Designing a minibinder for a bacteriocin immunity protein

Our target is a bacteriocin immunity protein from Periweissella cryptocerci.

Target sequence: MVITHSSGCYVSDRRSRQPVSIERWLISMHNEKRIALGKNSEELVDVLYNSIDMTNNTKLTELKAVLLKVFKHLQAGEAPEGLLNKLVNYINFNAYTEGYYFTDEQQQIIRELTDIGNRAGVNSRYRSNYGDVSQF

Starting binder: QKKFKLSSSLIELMKQLDHIAKKIKKKKTKNDDDDDDDELMYQFNQLMQEFFFLWQKEIKKEKKKKKQQ

Predicted starting complex, target first:
């Protein structure tokens, strides 16, 4: 029986379980953090997608399509760091070249996506085609 | 557009963004696989965060000024 949980950690009933090694506990916490990161990334993309009003700017149609593709990849379990790095590169480059801008709320989401994407590091680096939707 | 009402800080930031964007376009055309592309894009992304903030602030000032007229 599971006794209690906090985010990224569990406590088990001592009478009903084998002792968990520190190593196995750390692996379990890592997995929970990965799942939480995936869910958080999914939510950020979903909120950004739903916040975009295309009424006055049809150029945002492509951005919404890219956001939907990224959401589906995250939902399918794709690692968020590399995917979101490519997404943020696309967003910033195309916002500049196409001339669209974001509300304060959207900017906060983009900052959070950027922070996750920056975790990709050199070893997770992929060729990015900054303006090309085919990379998604 | 409304460039004549923009602060000097925003104008200078736009010049920096233009410069980096041209470098990014040039390397994309050459299909260069250099790690410098990642550094350029990182710089661009950081400056774009500042640009979004300053631009939104400028738009809000213009809306407030029109309401006070």
């Amino acid at each position: 029986m599971v006794i209690t949980h906090s985010s990224g950690c569990y406590v088990s009933d001592r009478r009903s379980r084998q002792p968990v090694s520190i190593e196995r506990w750390l692996i379990s916490m890592h997995n929970e953090k990965r799942i939480a990161l995936g869910k958080n990334s999914e939510e950020l993309v979903d909120v950004l997608y739903n916040s975009i009003d295309m009424t006055n700017n049809t150029k945002l149609t492509e951005l919404k399509a890219v956001l939907l593709k990224v959401f589906k990849h995250l939902q399918a379990g794709e690692a968020p760091e590399g995917l979101l790095n490519k997404l943020v590169n696309y967003i910033n480059f195309n916002a500049y070249t196409e001339g669209y801008y974001f509300t304060d709320e959207q900017q906060q989401i983009i900052r959070e996506l950027t922070d996750i994407g920056n975790r990709a590091g050199v070893n997770s680096r992929y060729r990015s085609n900054y303006g090309d939707v085919s990379q998604f | 557009q409304k460039k004549f009402k923009l602060s000097s800080s925003l104008i200078e930031l736009m010049k920096q963004l233009d410069h980096i964007a041209k470098k990014i376009k040039k390397k994309k055309t050459k299909n260069d696989d250099d790690d410098d592309d990642d550094e350029l894009m990182y710089q661009f992304n950081q400056l774009m965060q500042e640009f979004f903030f300053l631009w939104q602030k400028e738009i809000k000032k213009e809306k407030k000024k029109k309401k006070q007229q």

Every structure and every effect on binding here is a computed estimate, and none has been measured.

Step 1. Following F44→M/F53→R, the target is predicted to be bound far more weakly than by the parent sequence, our best design at any given point. In the parent, F44 on the binder's second helix rests against target N92, F93 and Y96, while F53 has a backbone hydrogen bond with target Q107. The variant cannot be placed reliably. Giving up a ring beside two target rings may be costly, but we cannot separate the two mutations.

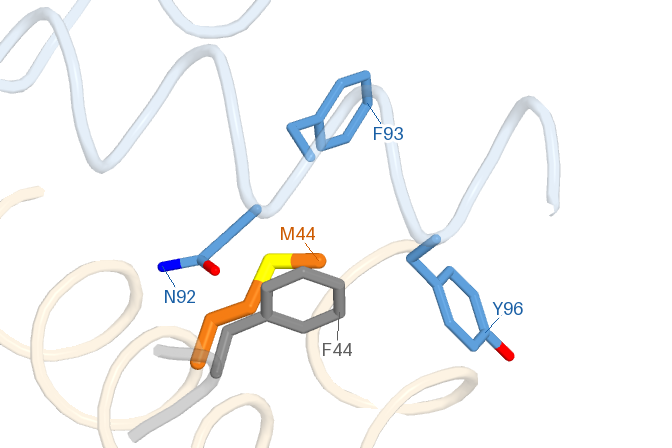
F44→M beside target N92, F93 and Y96, with the old side chain in gray, the new one in orange and target residues in blue. Dashes in these pictures mark polar contacts in a single prediction; only those that persist from model to model count as bonds in the text.

Step 2. With D18→S/K25→L/F44→L/Q49→E in place, the binder is expected to bind much worse. On the parent's first helix, D18 hydrogen-bonds to target Y96 and K25 lies against target F93. On the second, Q49 meets target R111. Glutamate might seem a natural partner for that arginine, but no dependable complex emerges, and any of these mutations, including the lost F44 ring, could be responsible.

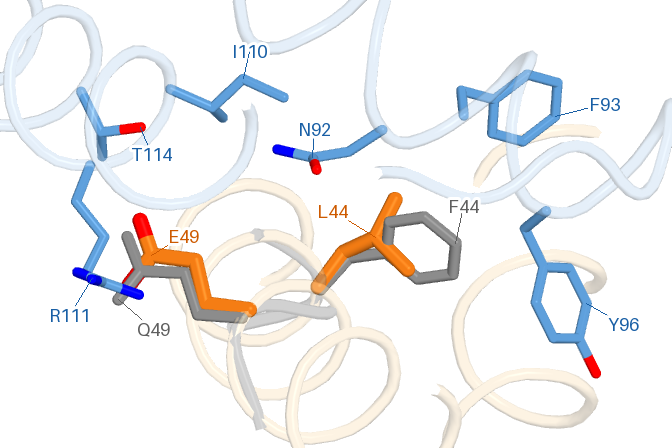
F44→L/Q49→E, overlaid on the earlier pose, near target N92, F93, Y96 and R111.

Step 3. With K28→I/W55→R, the modelled binder holds the target more firmly. K28, on the first helix, only grazes target N129, whereas isoleucine settles against target Y130. On the second helix, W55 leans on target Y101, which arginine hardly reaches. A new hydrophobic contact may outweigh the loosened one, though neither mutation is tested alone. We carry both forward.

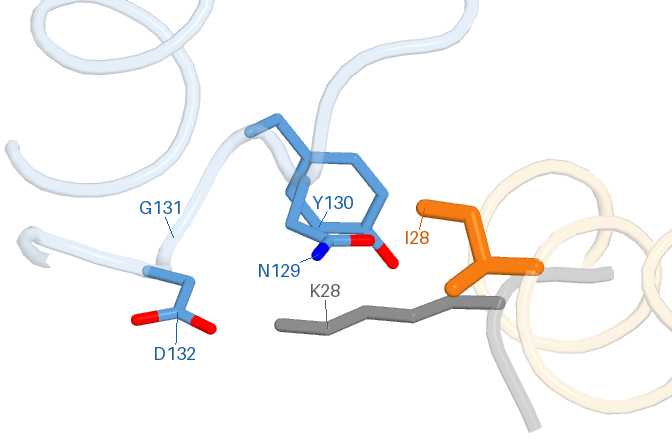
K28→I beside target N129 and Y130.

Step 4. In terms of predicted binding, I24→Q/D37→E/M41→A/F53→M is a large step backward. Binder E37 gains a salt bridge with target R127, and Q24 touches target F93 as well as Y130. But shrinking binder residue 41 trades target N89 for Y130, and M53 lacks the backbone hydrogen bond with target Q107. Elsewhere, binder D33 loses its own bridge to R127, and binder N45 and F52 lose packing on target N92 and A95. The new contacts apparently cannot make up for this loosening. The parent stays.

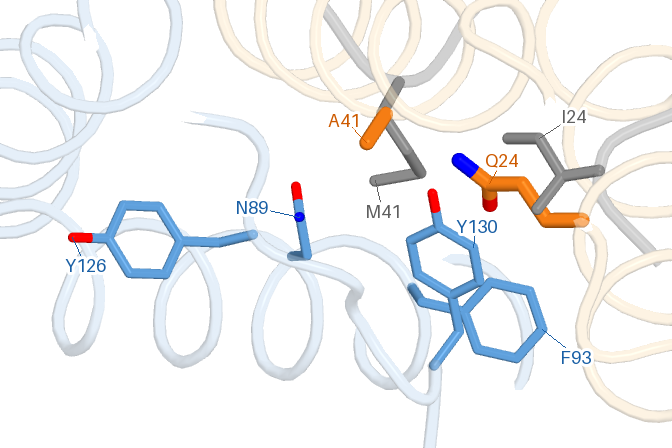
M41→A/I24→Q with target N89, F93, Y126 and Y130.

Step 5. Following K25→I/N45→W, we expect much weaker binding than from the parent. Binder K25 lies along target F93, and N45, on the second helix, hydrogen-bonds to target N89 and N92. Tryptophan is far bulkier and cannot reproduce the donor and acceptor pairing of an amide. That may explain why the variant finds no convincing position, although the mutation at 25 could also contribute.

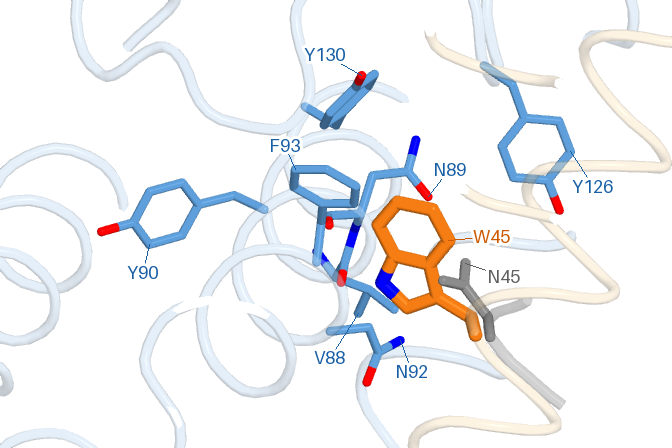
N45→W, overlaid on the earlier pose, among target V88, N89, N92 and F93.

Step 6. With F52→N/R55→Y in place, the binder plausibly binds far worse, according to the prediction. The parent's F52, on the second helix, nestles against target A95, F102 and Q107, while R55 just brushes target Y101. The variant's placement is uncertain. A small polar amide is probably a poor substitute in that partly hydrophobic site, and a ring at 55 does not rescue the pair.

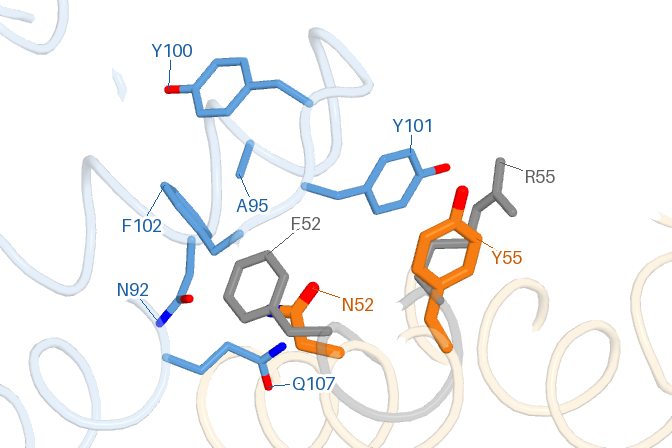
F52→N/R55→Y near target A95, Y101, F102 and Q107.

Step 7. With F52→V/K60→R, the binder's computed grip is much looser. Valine keeps the packing on target Q107 but no longer reaches A95 or F102, and the backbone hydrogen bond goes. Binder R60 fails to keep lysine's salt bridge with target D104, which binder Q56 hydrogen-bonds to instead. Binder Y42, N45 and Q49 lose packing too, so hydrophobic character at 52 may not be enough without the right size.

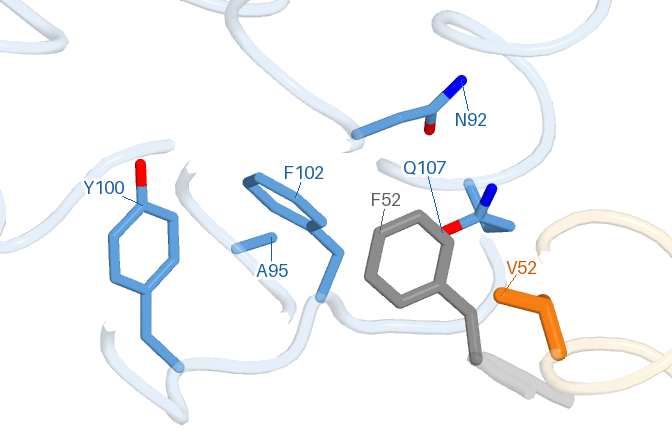
F52→V with target A95, F102 and Q107.

Step 8. In terms of expected binding, F52→W/I59→M is a major setback. Tryptophan touches target Y101, F102 and Q107, but gives up A95 and the backbone hydrogen bond. Further along the binder's helix, M59 loses isoleucine's contact with Y101, and binder F51 comes away from target Y96. A larger ring seems to sit differently here, though the mutation at 59 may share the blame.

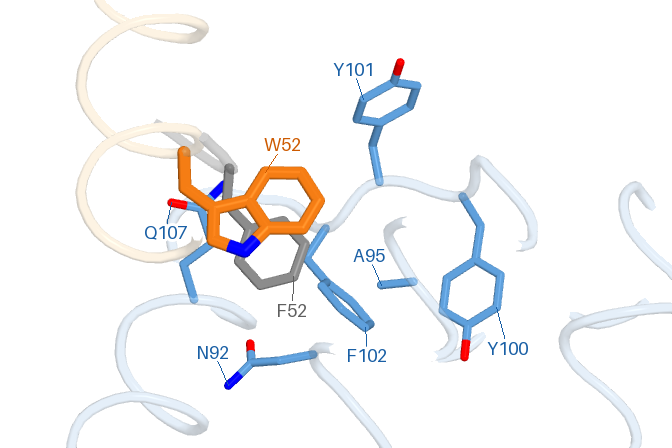
F52→W with target A95, Y101, F102 and Q107.

Step 9. Following D18→G/K25→D/F44→I/F52→L, predicted binding falls far below the parent's. Glycine removes the binder side chain that hydrogen-bonds to target Y96, and it tends to destabilize helices. Aspartate at 25 lacks lysine's long hydrocarbon stretch to lay against target F93. The rings at binder positions 44 and 52 go as well. No trustworthy complex forms, and we cannot single out a cause.

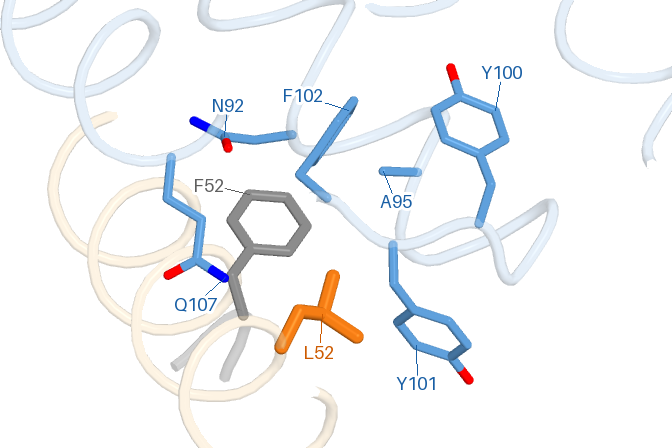
F52→L, overlaid on the earlier pose, near target A95, F102 and Q107.

Step 10. With M48→Q/Q49→Y in place, the binder is likely, by computation, to bind much worse. In the middle of the second helix, M48 lies against target N92 and Y96, and Q49 against target R111. We get no settled arrangement for the variant. Glutamine is about as long as methionine but polar, so burying it may be costly, and tyrosine at 49 may be an awkward fit.

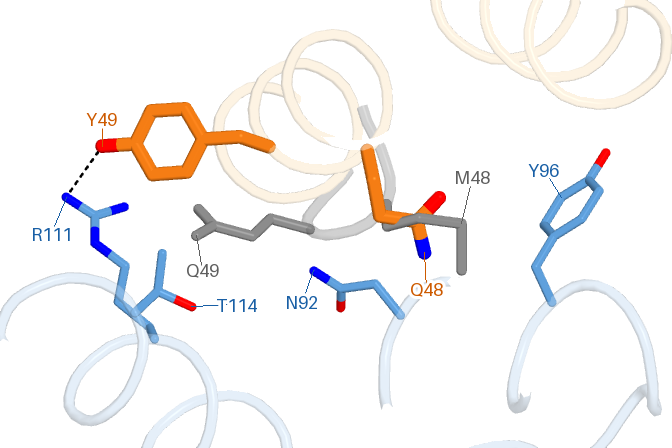
M48→Q/Q49→Y with target N92, Y96, R111 and T114.

Step 11. With Y42→L/I59→F, the binder is predicted to hold on far less firmly. The parent's Y42 rests on target N118, which the shorter leucine scarcely reaches. F59, despite its ring, does not keep isoleucine's contact with target Y101. Binder D34 and D37 pick up interactions with target R127, including a salt bridge from D37, but these seem not to offset packing lost at both ends of the second helix.

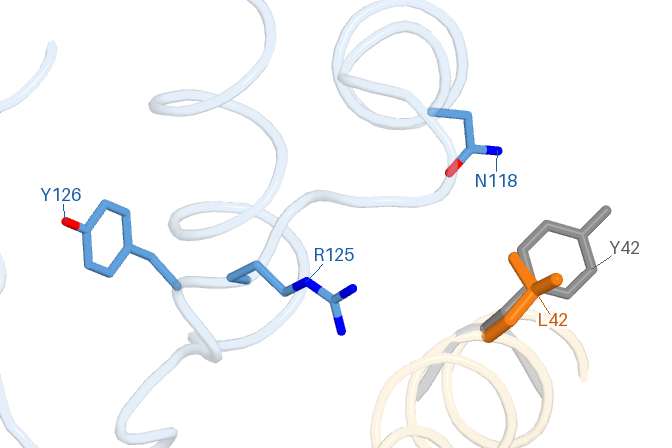
Y42→L beside target N118, R125 and Y126.

Step 12. In terms of modelled binding, D38→N/M41→F is an improvement. Binder F41 keeps methionine's contact with target N89 and adds Y130, which binder D37 now touches too. N38 gives up aspartate's packing on target V122 and Y126 and its hydrogen bond to the Y126 backbone. Binder I24 leaves Y130, and F53 loses its bond with target Q107. The broad ring at 41 may fill the interface better, though removing a charge at 38 could also help. This becomes the parent sequence.

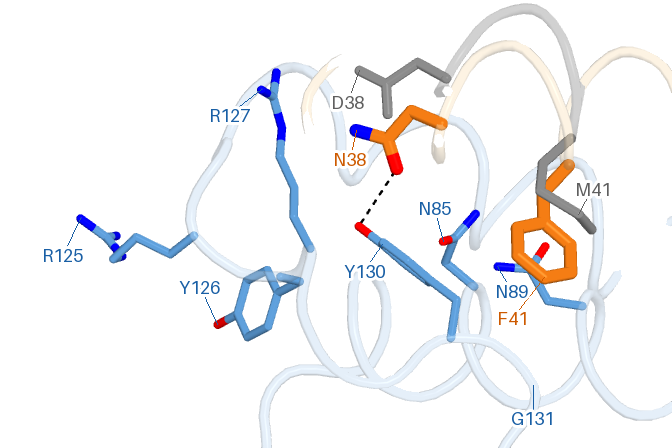
D38→N/M41→F with target N89, Y126 and Y130.

Step 13. Following R55→V/K60→E, the target is expected to be bound about as well as by the parent. Binder V55 makes closer contact with target Y101 than arginine does, while the charge reversal at 60 removes the salt bridge to target D104. Binder D37 also slips off target Y130. Either the effects cancel or none matters much, so the bridge appears dispensable here. We keep the parent.

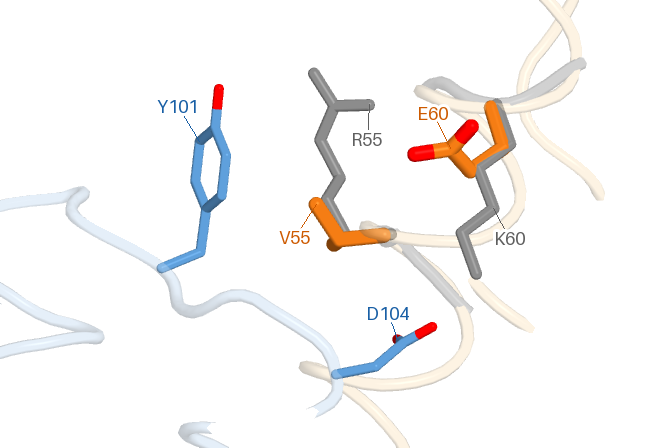
R55→V/K60→E beside target Y101 and D104.

Step 14. With D34→K/N38→A/F44→A/N45→D in place, our prediction is a binder that binds far worse. Binder residue 34, in the loop, has no lasting contact before or after, and A38 picks up target Y126. But A44 abandons target N92, F93 and Y96, and D45 hydrogen-bonds to target N89 and Y130 in place of N89 and N92. The whole binder shifts, and its F41 and Y42 lose target N89 and N118. Positions 44 and 45 may together keep the helix in register.

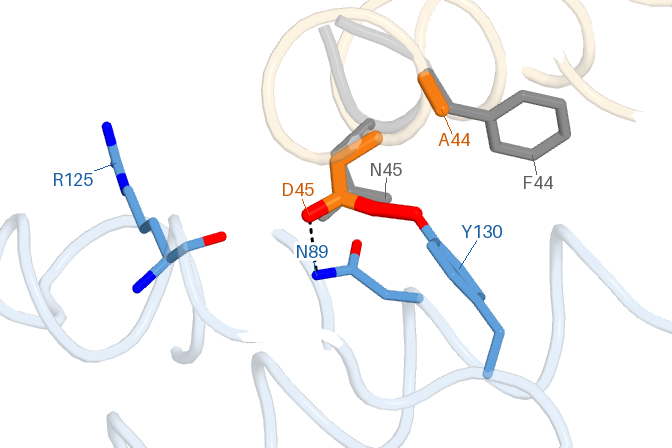
N45→D/F44→A near target N89, R125 and Y130, with the old binder overlaid on the new pose.

Step 15. With K30→N/D35→E/D37→E/R55→K, the binder takes a firmer computed hold. Binder residues 30 and 35 make no persistent target contact in either form, and E37 drops aspartate's contact with target Y130. K55 now lies against target Y101, and binder F41 gains target F93. That packing may help, as may glutamate's greater tendency to form a helix, but the contacts do not settle the cause. All four mutations carry forward.

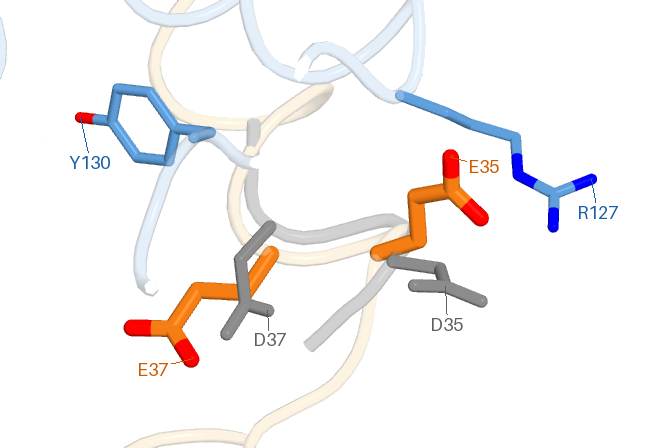
D37→E/D35→E with target R127 and Y130.

Step 16. In terms of predicted binding, M48→F/K60→R is a heavy loss. Binder F48 still meets target N92 and Y96, and R60 keeps the salt bridge with target D104. The visible losses lie elsewhere, as binder Y42, N45 and Q49 come away from target N118, V88 and R111. Perhaps a rigid ring props the helix away where methionine can adapt. However, step 7 also contains K60→R and loses packing at the same binder residues, so arginine remains a suspect.

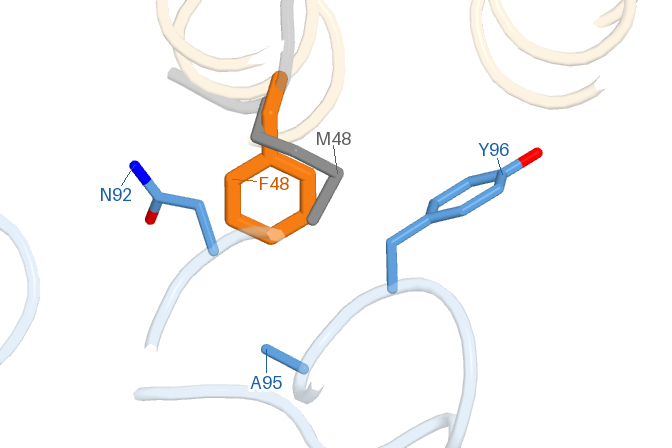
M48→F against target N92, A95 and Y96.

Step 17. Following L17→F/F41→Y/Q46→R/F53→M, the expected binding is much weaker than the parent's. Binder L17, on the first helix, rests on target Y96, and F41 on target N89 and F93. Q46 only skims target T114 and N118, as F53 does target Q107. The variant has no well-defined position. Enlarging two residues that already pack against the target could crowd the interface, but that is an inference.

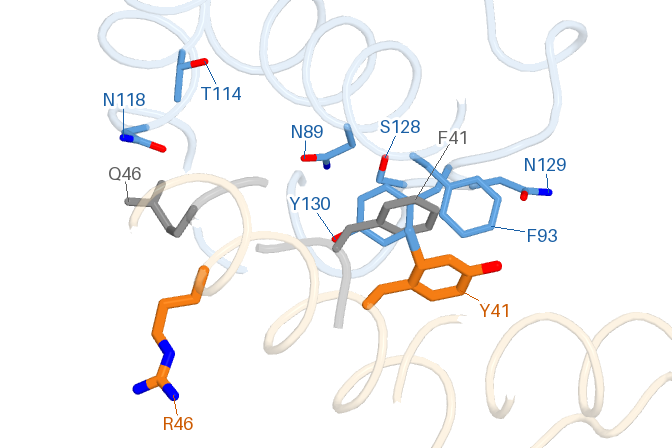
F41→Y/Q46→R with target N89, F93, T114 and N118.

Step 18. With F41→Y/Q56→D in place, the binder is predicted to bind worse. Tyrosine keeps target N89 but exchanges F93 for Y130, perhaps to accommodate its hydroxyl. Binder Q56 lightly touches the target stretch from F102 to D104, along with Q107, and aspartate there puts a negative charge close to D104. Repulsion and altered packing are both plausible costs, and the parent stays.

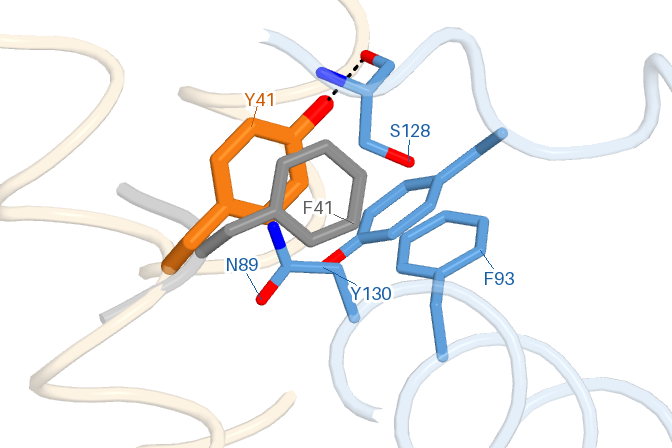
F41→Y with target N89, F93 and Y130.

Step 19. With F44→N/Q49→Y, the modelled hold on the target is far weaker. Asparagine puts a small polar group where the binder's ring meets target N92, F93 and Y96, and tyrosine replaces the glutamine beside target R111. The complex cannot be modelled with any assurance. Each mutation echoes earlier losses at its position, so either could be at fault.

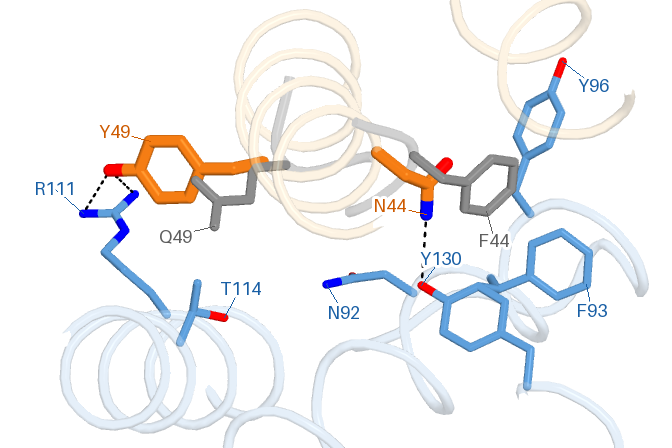
F44→N/Q49→Y with target N92, F93, Y96 and R111.

The best design overall comes from step 15. It is predicted to bind far better than the start, with a confidently modelled interface, and its net mutations are K28→I/K30→N/D35→E/D37→E/D38→N/M41→F/W55→K.

Final binder: QKKFKLSSSLIELMKQLDHIAKKIKKKITNNDDDEDENELFYQFNQLMQEFFFLKQKEIKKEKKKKKQQ

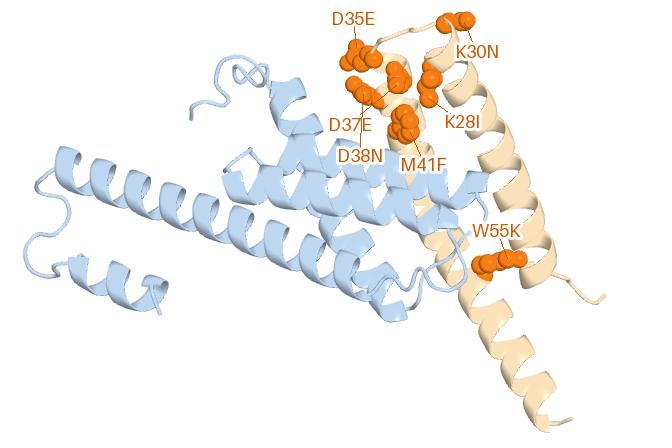
The final complex, with the target in pale blue, the binder in pale orange and side chains that differ from the start as orange spheres.

So what does this target want? The predictions favor a largely hydrophobic face over its F93 and Y96. The binder's first helix supplies M14, L17 and a hydrogen-bonding D18 at Y96, with A21, I24 and K25 at F93. The second helix supplies phenylalanines at 41, 44 and 51 and a flexible methionine at 48. Beside them, the predictions favor a small amide at 45 to pair with target N89 and N92, and phenylalanine at 52 to fit against target A95, F102 and Q107.

Around that core, the favored binder keeps Y42 on target N118, Q49 on target R111 and K55 on target Y101. Position 55 appears to accept quite different side chains, and the salt bridge from binder K60 to target D104 seems optional.

The predictions argue against replacing binder F44 or F52, since every variant that does so fares far worse, even with another hydrophobic residue. They also disfavor disturbing binder N45, M48 or Q49, placing tyrosine at 41 or arginine at 60, and bringing an acid at 56 close to target D104. New salt bridges to target R127 do not rescue variants that lose packing. Because mutations always come in groups here, these are patterns rather than isolated effects, but they favor preserving the fit of the core and refining its edges.